The target is the F0F1 ATP synthase subunit epsilon from Clostridia.

Target sequence: MKPLKRRKRSGGEKSMPFEIGLYSPQKKLVKKVNMVVLPGVEGNLGILTGHVPLITAVKPGKIKVVGENFEEYYNIGFGLMEVLPGRTVVITDNFSEEKGQNGA

Starting minibinder sequence: MSEERKEKIKFWREFFEKRPELKERAIRLGKALVEEYEKSDNPKLRSLAAKIKKILEEGKDDDAAEEVMAALAEELA

Structure prediction before any mutation:
Amino acid sequence: MKPLKRRKRSGGEKSMPFEIGLYSPQKKLVKKVNMVVLPGVEGNLGILTGHVPLITAVKPGKIKVVGENFEEYYNIGFGLMEVLPGRTVVITDNFSEEKGQNGA
Amino acid sequence: MSEERKEKIKFWREFFEKRPELKERAIRLGKALVEEYEKSDNPKLRSLAAKIKKILEEGKDDDAAEEVMAALAEELA
Repeated sequence: MKPLKRRKRSGGEKSMPFEIGLYSPQKKLVKKVNMVVLPGVEGNLGILTGHVPLITAVKPGKIKVVGENFEEYYNIGFGLMEVLPGRTVVITDNFSEEKGQNGA
Repeated sequence: MSEERKEKIKFWREFFEKRPELKERAIRLGKALVEEYEKSDNPKLRSLAAKIKKILEEGKDDDAAEEVMAALAEELA
């Protein structure tokens, strides 16, 4: 449901963030985001705020991370994902930032 | 048998020593994956579940979390 204009300029419902944590032996990343799309073992999964709890293995591919004013992509290896209220945790053997957007 | 596997175990061991909470989480998630994947139509997922189940049942080794992570690459590749 689209919350319609608590005050004409509404901007809360889709921007309610959750935390994404990417953890690997080499580095970690924690960000507040609105959406994560990542490669589950049986297909791409989209995680939004309020997603039901979920546990899955992930396979190598691209993870898309969308925040209020940014959209970023990372390369990710094999791993485990757990979706919790307000937080998603990914433990992966590696991840790296994709160098497609510089200075934007 | 693989030297690559031994190297992966070393990397995960150092990581999990620093983050015992994630070590426990990897084990718990492995258990959940066994329950879901052992009845999958995908033979790779069934094989992963069987391997994780054996890792967790043997319980003699402090490297269970590390072995779960290594099994992902071995069984799903």

All structures and binding outcomes described here are computational predictions rather than measurements.

The first variant carries L72A, in helix 4 of the binder, and its predicted binding is much weaker than that of the starting design. Leu72 rests against target Gly79 and Leu80, whereas the alanine variant cannot be placed reliably on the target. The shorter side chain probably removes hydrophobic support from the interface, and leucine is retained.

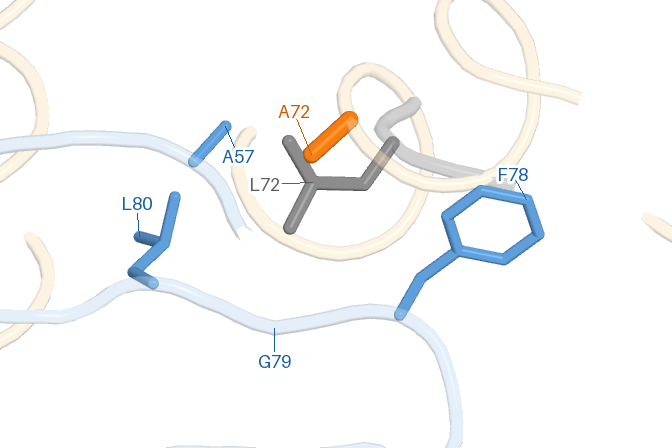
L72A, with the old side chain in gray, the new one in orange, and target Ala57, Phe78, Gly79 and Leu80 in blue. Throughout, dashed lines are the polar contacts of just the one model drawn; only those that persist from model to model count as bonds in the text.

With E36Q, in helix 2, computed binding goes up. The glutamate only grazes target Ile55, while glutamine forms a hydrogen bond to its backbone, plausibly because an amide can donate a hydrogen bond where a carboxylate cannot. Binder Arg19 also loses its proximity to the like-charged target Lys28, and binder Tyr37 stops packing against target Ala57. This variant becomes the working design.

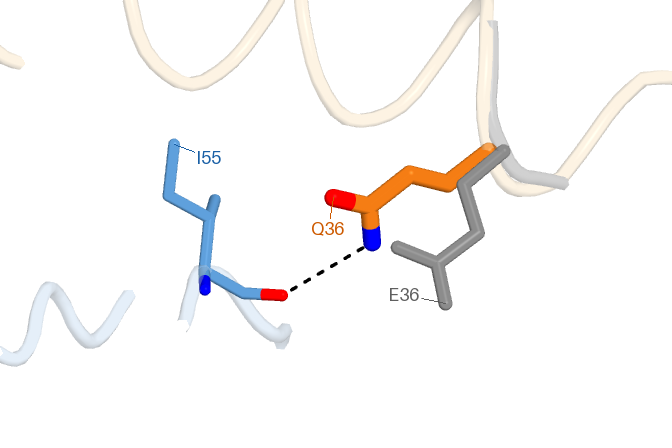
E36Q beside target Ile55.

L33M, also in helix 2, is predicted to destabilize the complex severely. Leu33 lies across Ile55, Thr56 and Ala57 of a target strand; methionine keeps only Ala57 and reaches toward target Leu80. The longer, more flexible side chain appears to cover this strand less well despite being similarly hydrophobic.

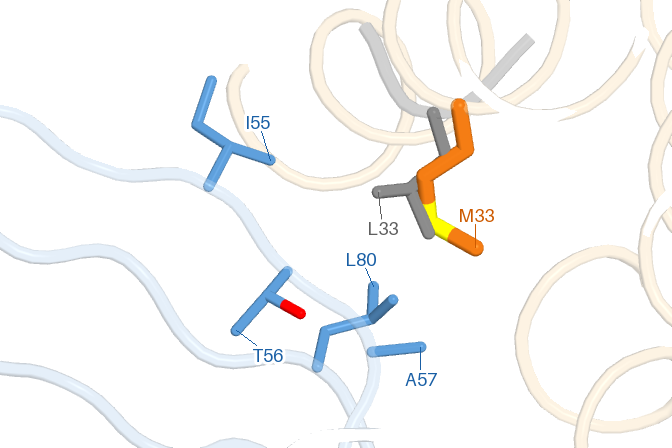
L33M with target Ile55, Thr56, Ala57 and Leu80.

In helix 1, F15I greatly reduces predicted binding. The phenylalanine spans target Tyr23, Ser24 and Pro25, whereas isoleucine meets Pro25 and Ile91. The binder also shifts: its Trp12 exchanges target Pro25 for Gly79, and its Leu33 leaves target Thr56 and Ala57. Branching at the β-carbon may fit poorly here and disturb packing farther away.

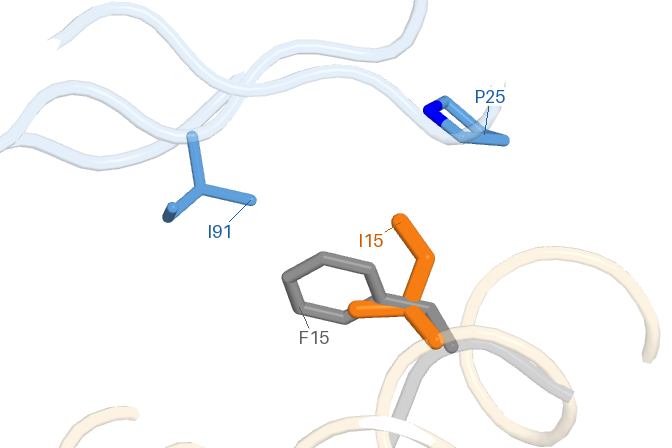
F15I with target Pro25 and Ile91, the old binder superimposed on the new pose.

At the same position, F15L gives stronger predicted binding. Leucine keeps only target Pro25 from the contacts of the ring, while binder Arg19 gains packing against target Tyr23 and again approaches target Lys28. These changes do not clearly explain the gain, although they suggest that the aromatic ring is dispensable. The working design now carries F15L/E36Q.

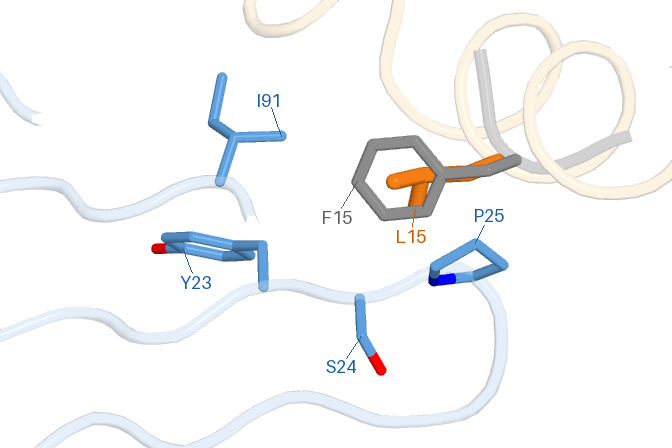
F15L with target Tyr23, Ser24, Pro25 and Ile91.

W12F, a turn earlier in helix 1, is predicted to be neutral. Both rings contact target Pro25, Thr92 and Asp93, but phenylalanine trades Ile91 for Phe78. Binder Lys8 and Phe11 gain contacts, while binder Leu72 and Leu76 lose target Gly79 and Phe78, respectively. The gains may offset the losses, and tryptophan stays.

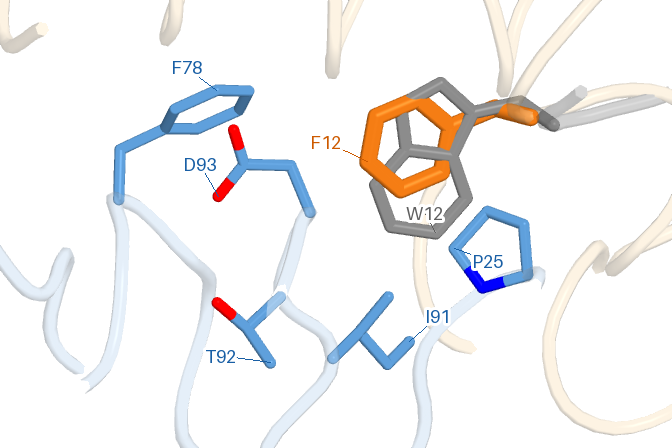
W12F among target Pro25, Phe78, Ile91, Thr92 and Asp93.

When L15V is introduced, computed binding goes down sharply. Valine touches target Pro25 as leucine does, and binder Arg25 gains target Ile91, so the contacts do not account for the loss. Valine shares β-branching with isoleucine, however, which suggests that bulk next to the backbone is poorly accommodated at this position.

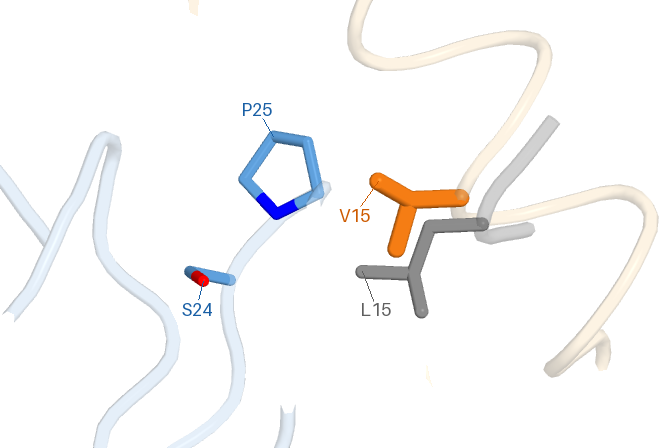
L15V beside target Ser24 and Pro25.

L56F, in helix 3 of the binder, leaves predicted binding essentially unchanged. Neither side chain makes a persistent contact with the target, which probably explains the tolerance. A new contact between binder Arg25 and target Ile91 brings no evident benefit, and the substitution is not adopted.

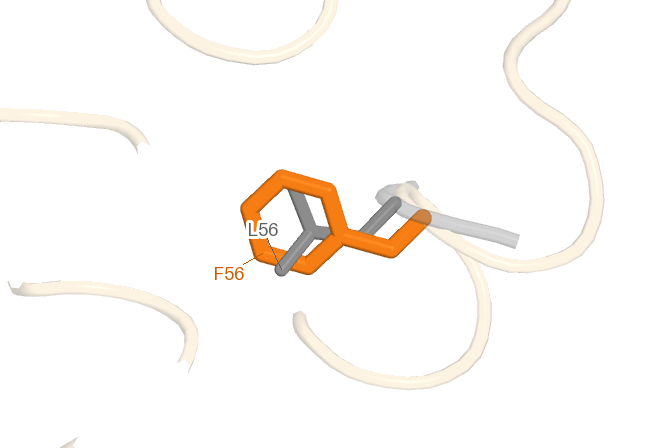
L56F, with no target residue near enough to be drawn.

The neighboring binder substitution I55V is predicted to be neutral as well. Neither isoleucine nor valine engages the target consistently. Elsewhere, binder Phe11 and Trp12 gain target Asp93 and Phe78, respectively, as binder Leu72 and Leu76 lose target Gly79 and Phe78. This redistribution resembles that seen with W12F, and the working design stands.

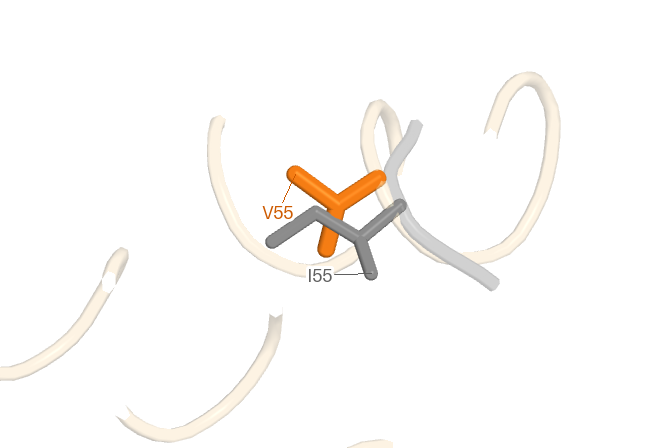
Binder substitution I55V, with no target residue within drawing range.

For L15P, computed binding stays about level with that of the working design. Proline preserves the contact with target Pro25; binder Lys8 reaches target Asp93, and binder Trp12 adds packing against target Ser24 and a hydrogen bond to Asp93. Since proline usually disrupts helices, its tolerance argues against helix propensity alone as the explanation for valine and isoleucine. Leucine is kept.

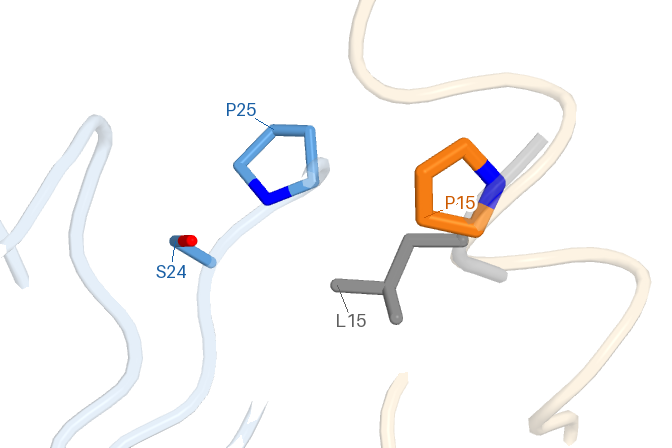
L15P next to target Ser24 and Pro25.

L22F, in helix 2, is predicted to be strongly deleterious. Both residues lie against target Tyr23 and Ile91, and the only other change is a contact between binder Phe11 and target Asp93. The contacts therefore leave the result unexplained, although the rigid ring may be too large for the space that leucine occupies.

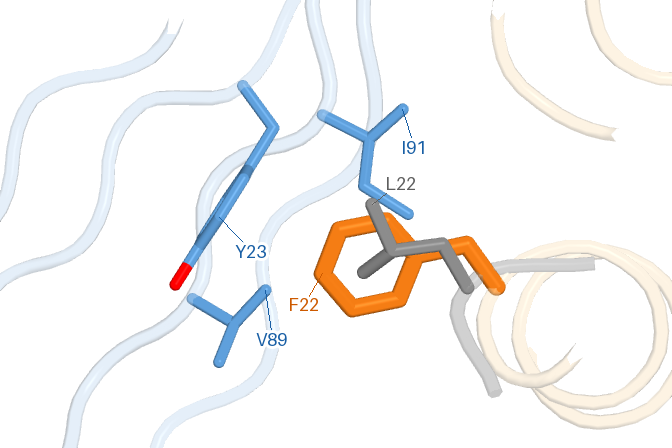
L22F with target Tyr23, Val89 and Ile91.

Farther along helix 2, L29I has no appreciable effect on predicted binding. Isoleucine reproduces the packing of leucine against target Ile55, Leu80 and Glu82. This largely hydrophobic patch apparently accepts either isomer, and the working design keeps Leu29.

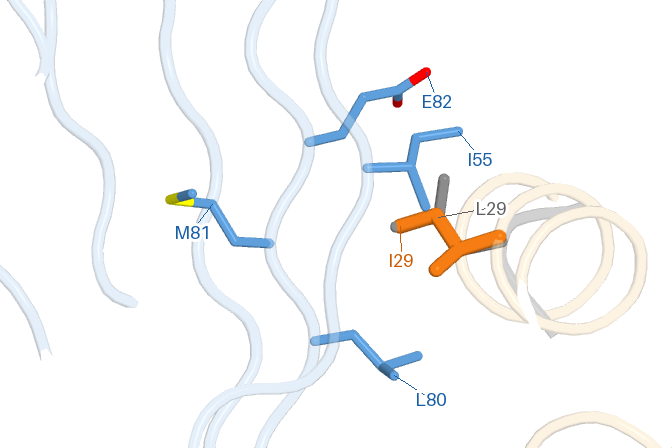
L29I against target Ile55, Leu80, Met81 and Glu82.

Shortening the binder's amide side chain through Q36N leaves predicted binding about the same. Asparagine maintains the hydrogen bond to the backbone of target Ile55, which suggests that the amide matters more than its reach. Among other adjustments, binder Trp12 switches from packing to hydrogen bonding with target Asp93, and binder Leu33 loses target Ala57. Glutamine is carried forward.

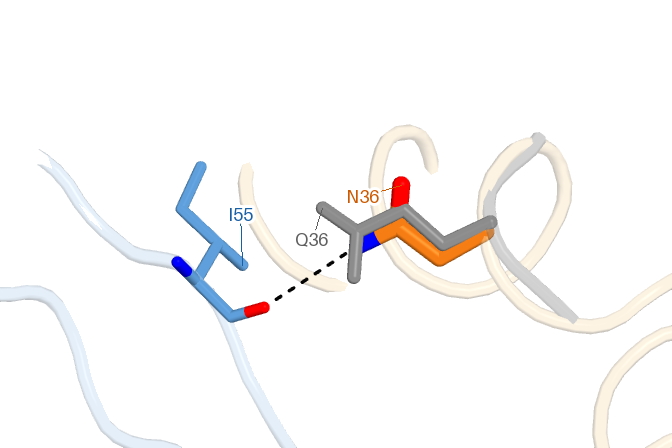
Q36N beside target Ile55.

L76Y, at the end of helix 4, makes predicted binding much weaker. Leucine sits against target Phe78, whereas tyrosine contacts target Val41 instead. Because W12F and I55V lose the same Leu76 contact without penalty, albeit while gaining others on Phe78, the cost may also reflect a poor fit for the larger, more polar ring.

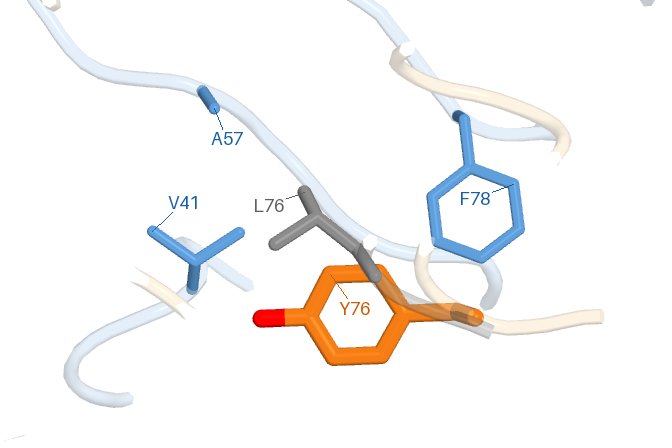
L76Y with target Val41, Ala57 and Phe78.

Back in helix 1, L15A is predicted to be neutral. Alanine still reaches target Pro25, and binder Lys8 and Trp12 gain the same contacts as with proline, while binder Arg19 loses target Tyr23. A small residue here may let its neighbors compensate for the missing bulk. Leu15 remains in the working design.

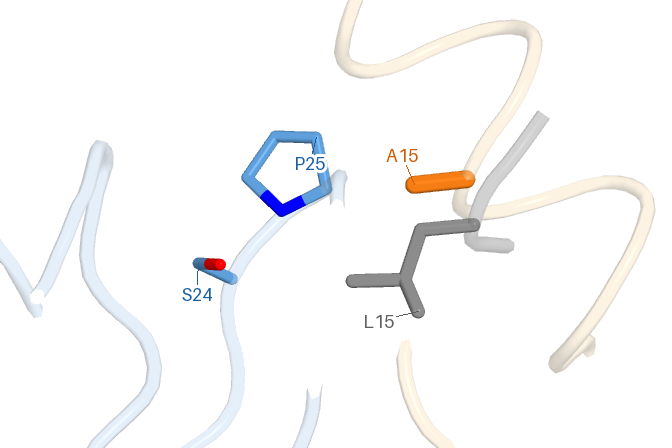
L15A near target Ser24 and Pro25.

In helix 3, L45W is predicted to destabilize the complex markedly. Leucine contacts Val41 and Glu42 in a target loop, but tryptophan retains only Val41, which binder Leu76 now also touches. Binder Leu33 and Met69 lose target Ile55 and Ile91, respectively, and binder Tyr37 loses its hydrogen bond to the backbone of target Ala57. Such scattered losses suggest that the bulky indole displaces the binder.

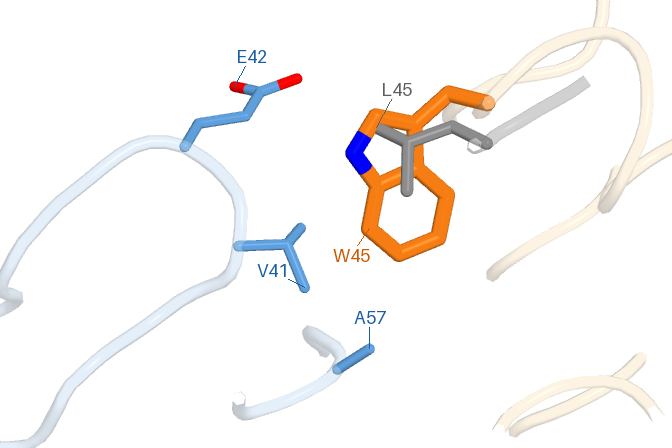
L45W with target Val41, Glu42 and Ala57.

With A77P, at the binder's C-terminus, computed binding goes down. Alanine makes only glancing contact with target Phe78, and proline is similarly marginal at target Pro60, while binder Leu76 gains target Val41. These contacts explain little, although proline may distort the end of the preceding helix.

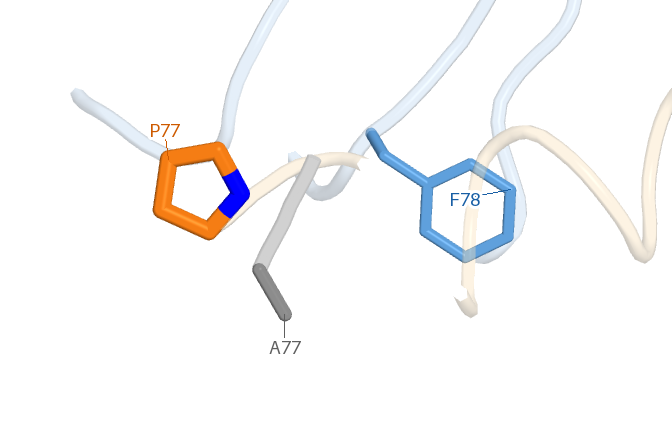
A77P beside target Phe78.

R25N, in helix 2, reduces predicted binding. Arginine forms a salt bridge with target Glu82 and lies along target Val89, although it is also near the positive target Arg87. The short, neutral asparagine merely brushes target Ile91. Losing the ion pair and the packing appears to outweigh any relief from charge repulsion.

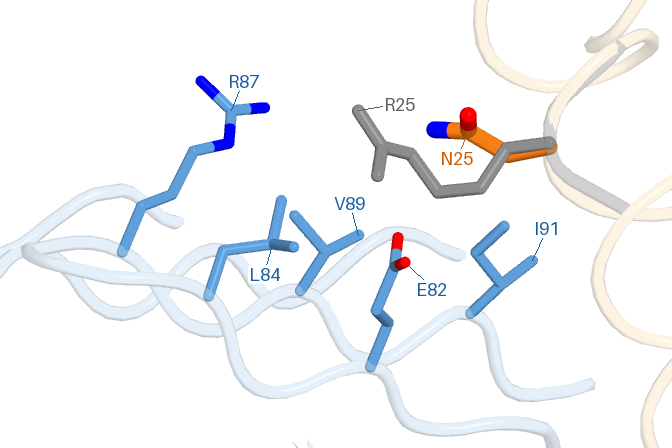
R25N with target Glu82, Leu84, Arg87, Val89 and Ile91.

In the same helix, L33I is predicted to be deleterious. Isoleucine keeps target Thr56 and gains Leu80 but gives up Ile55 and Ala57, and binder Tyr37 loses its hydrogen bond to the Ala57 backbone. The penalty is smaller than with methionine, yet both replacements trade target Ile55 for Leu80, suggesting that the shape of leucine better matches this strand.

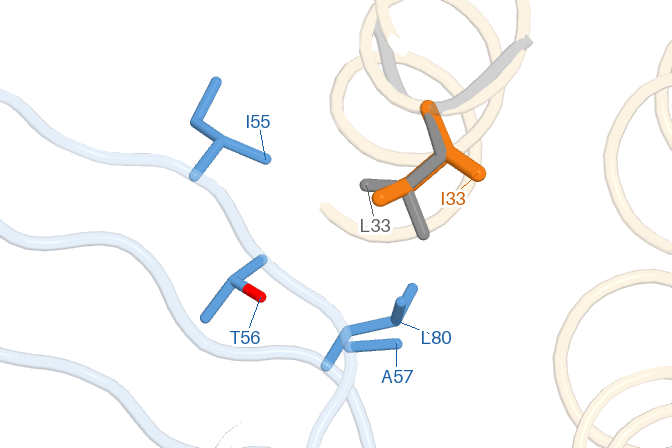
L33I against target Ile55, Thr56, Ala57 and Leu80.

The best design overall is F15L/E36Q, which has a confidently modelled interface and much stronger predicted binding than the starting design.

Final sequence: MSEERKEKIKFWRELFEKRPELKERAIRLGKALVEQYEKSDNPKLRSLAAKIKKILEEGKDDDAAEEVMAALAEELA

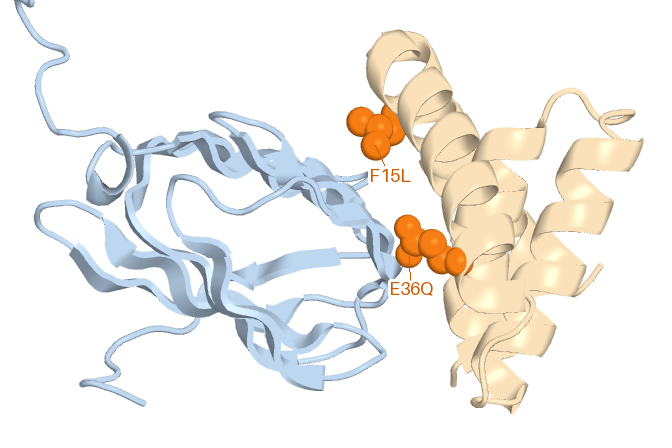
The final complex, with the target in pale blue, the binder in pale orange and the substituted side chains Leu15 and Gln36 as orange spheres.

The predictions favor a binder that covers the target's strands and adjoining loops with closely fitted aliphatic side chains. Leucine is preferred to the alternatives tried at binder position 22 (against target Tyr23 and Ile91), 33 (Ile55 to Ala57), 45 (Val41 and Glu42), 72 (Phe78 to Leu80) and 76 (Phe78), while position 29 accepts leucine or isoleucine. Near target Pro25, binder position 12 takes tryptophan or phenylalanine, and position 15 favors leucine, with alanine and proline about equivalent. The favored polar groups are an amide at binder position 36, bonded to the backbone of target Ile55, and arginine at 25, paired with target Glu82.

Conversely, the predictions disfavor aromatic replacements at binder positions 22, 45 and 76, β-branched residues at 15, methionine or isoleucine at 33, truncation to alanine at 72, asparagine at 25 and proline at the C-terminus. On this surface, the shape of a side chain appears to matter as much as its hydrophobicity.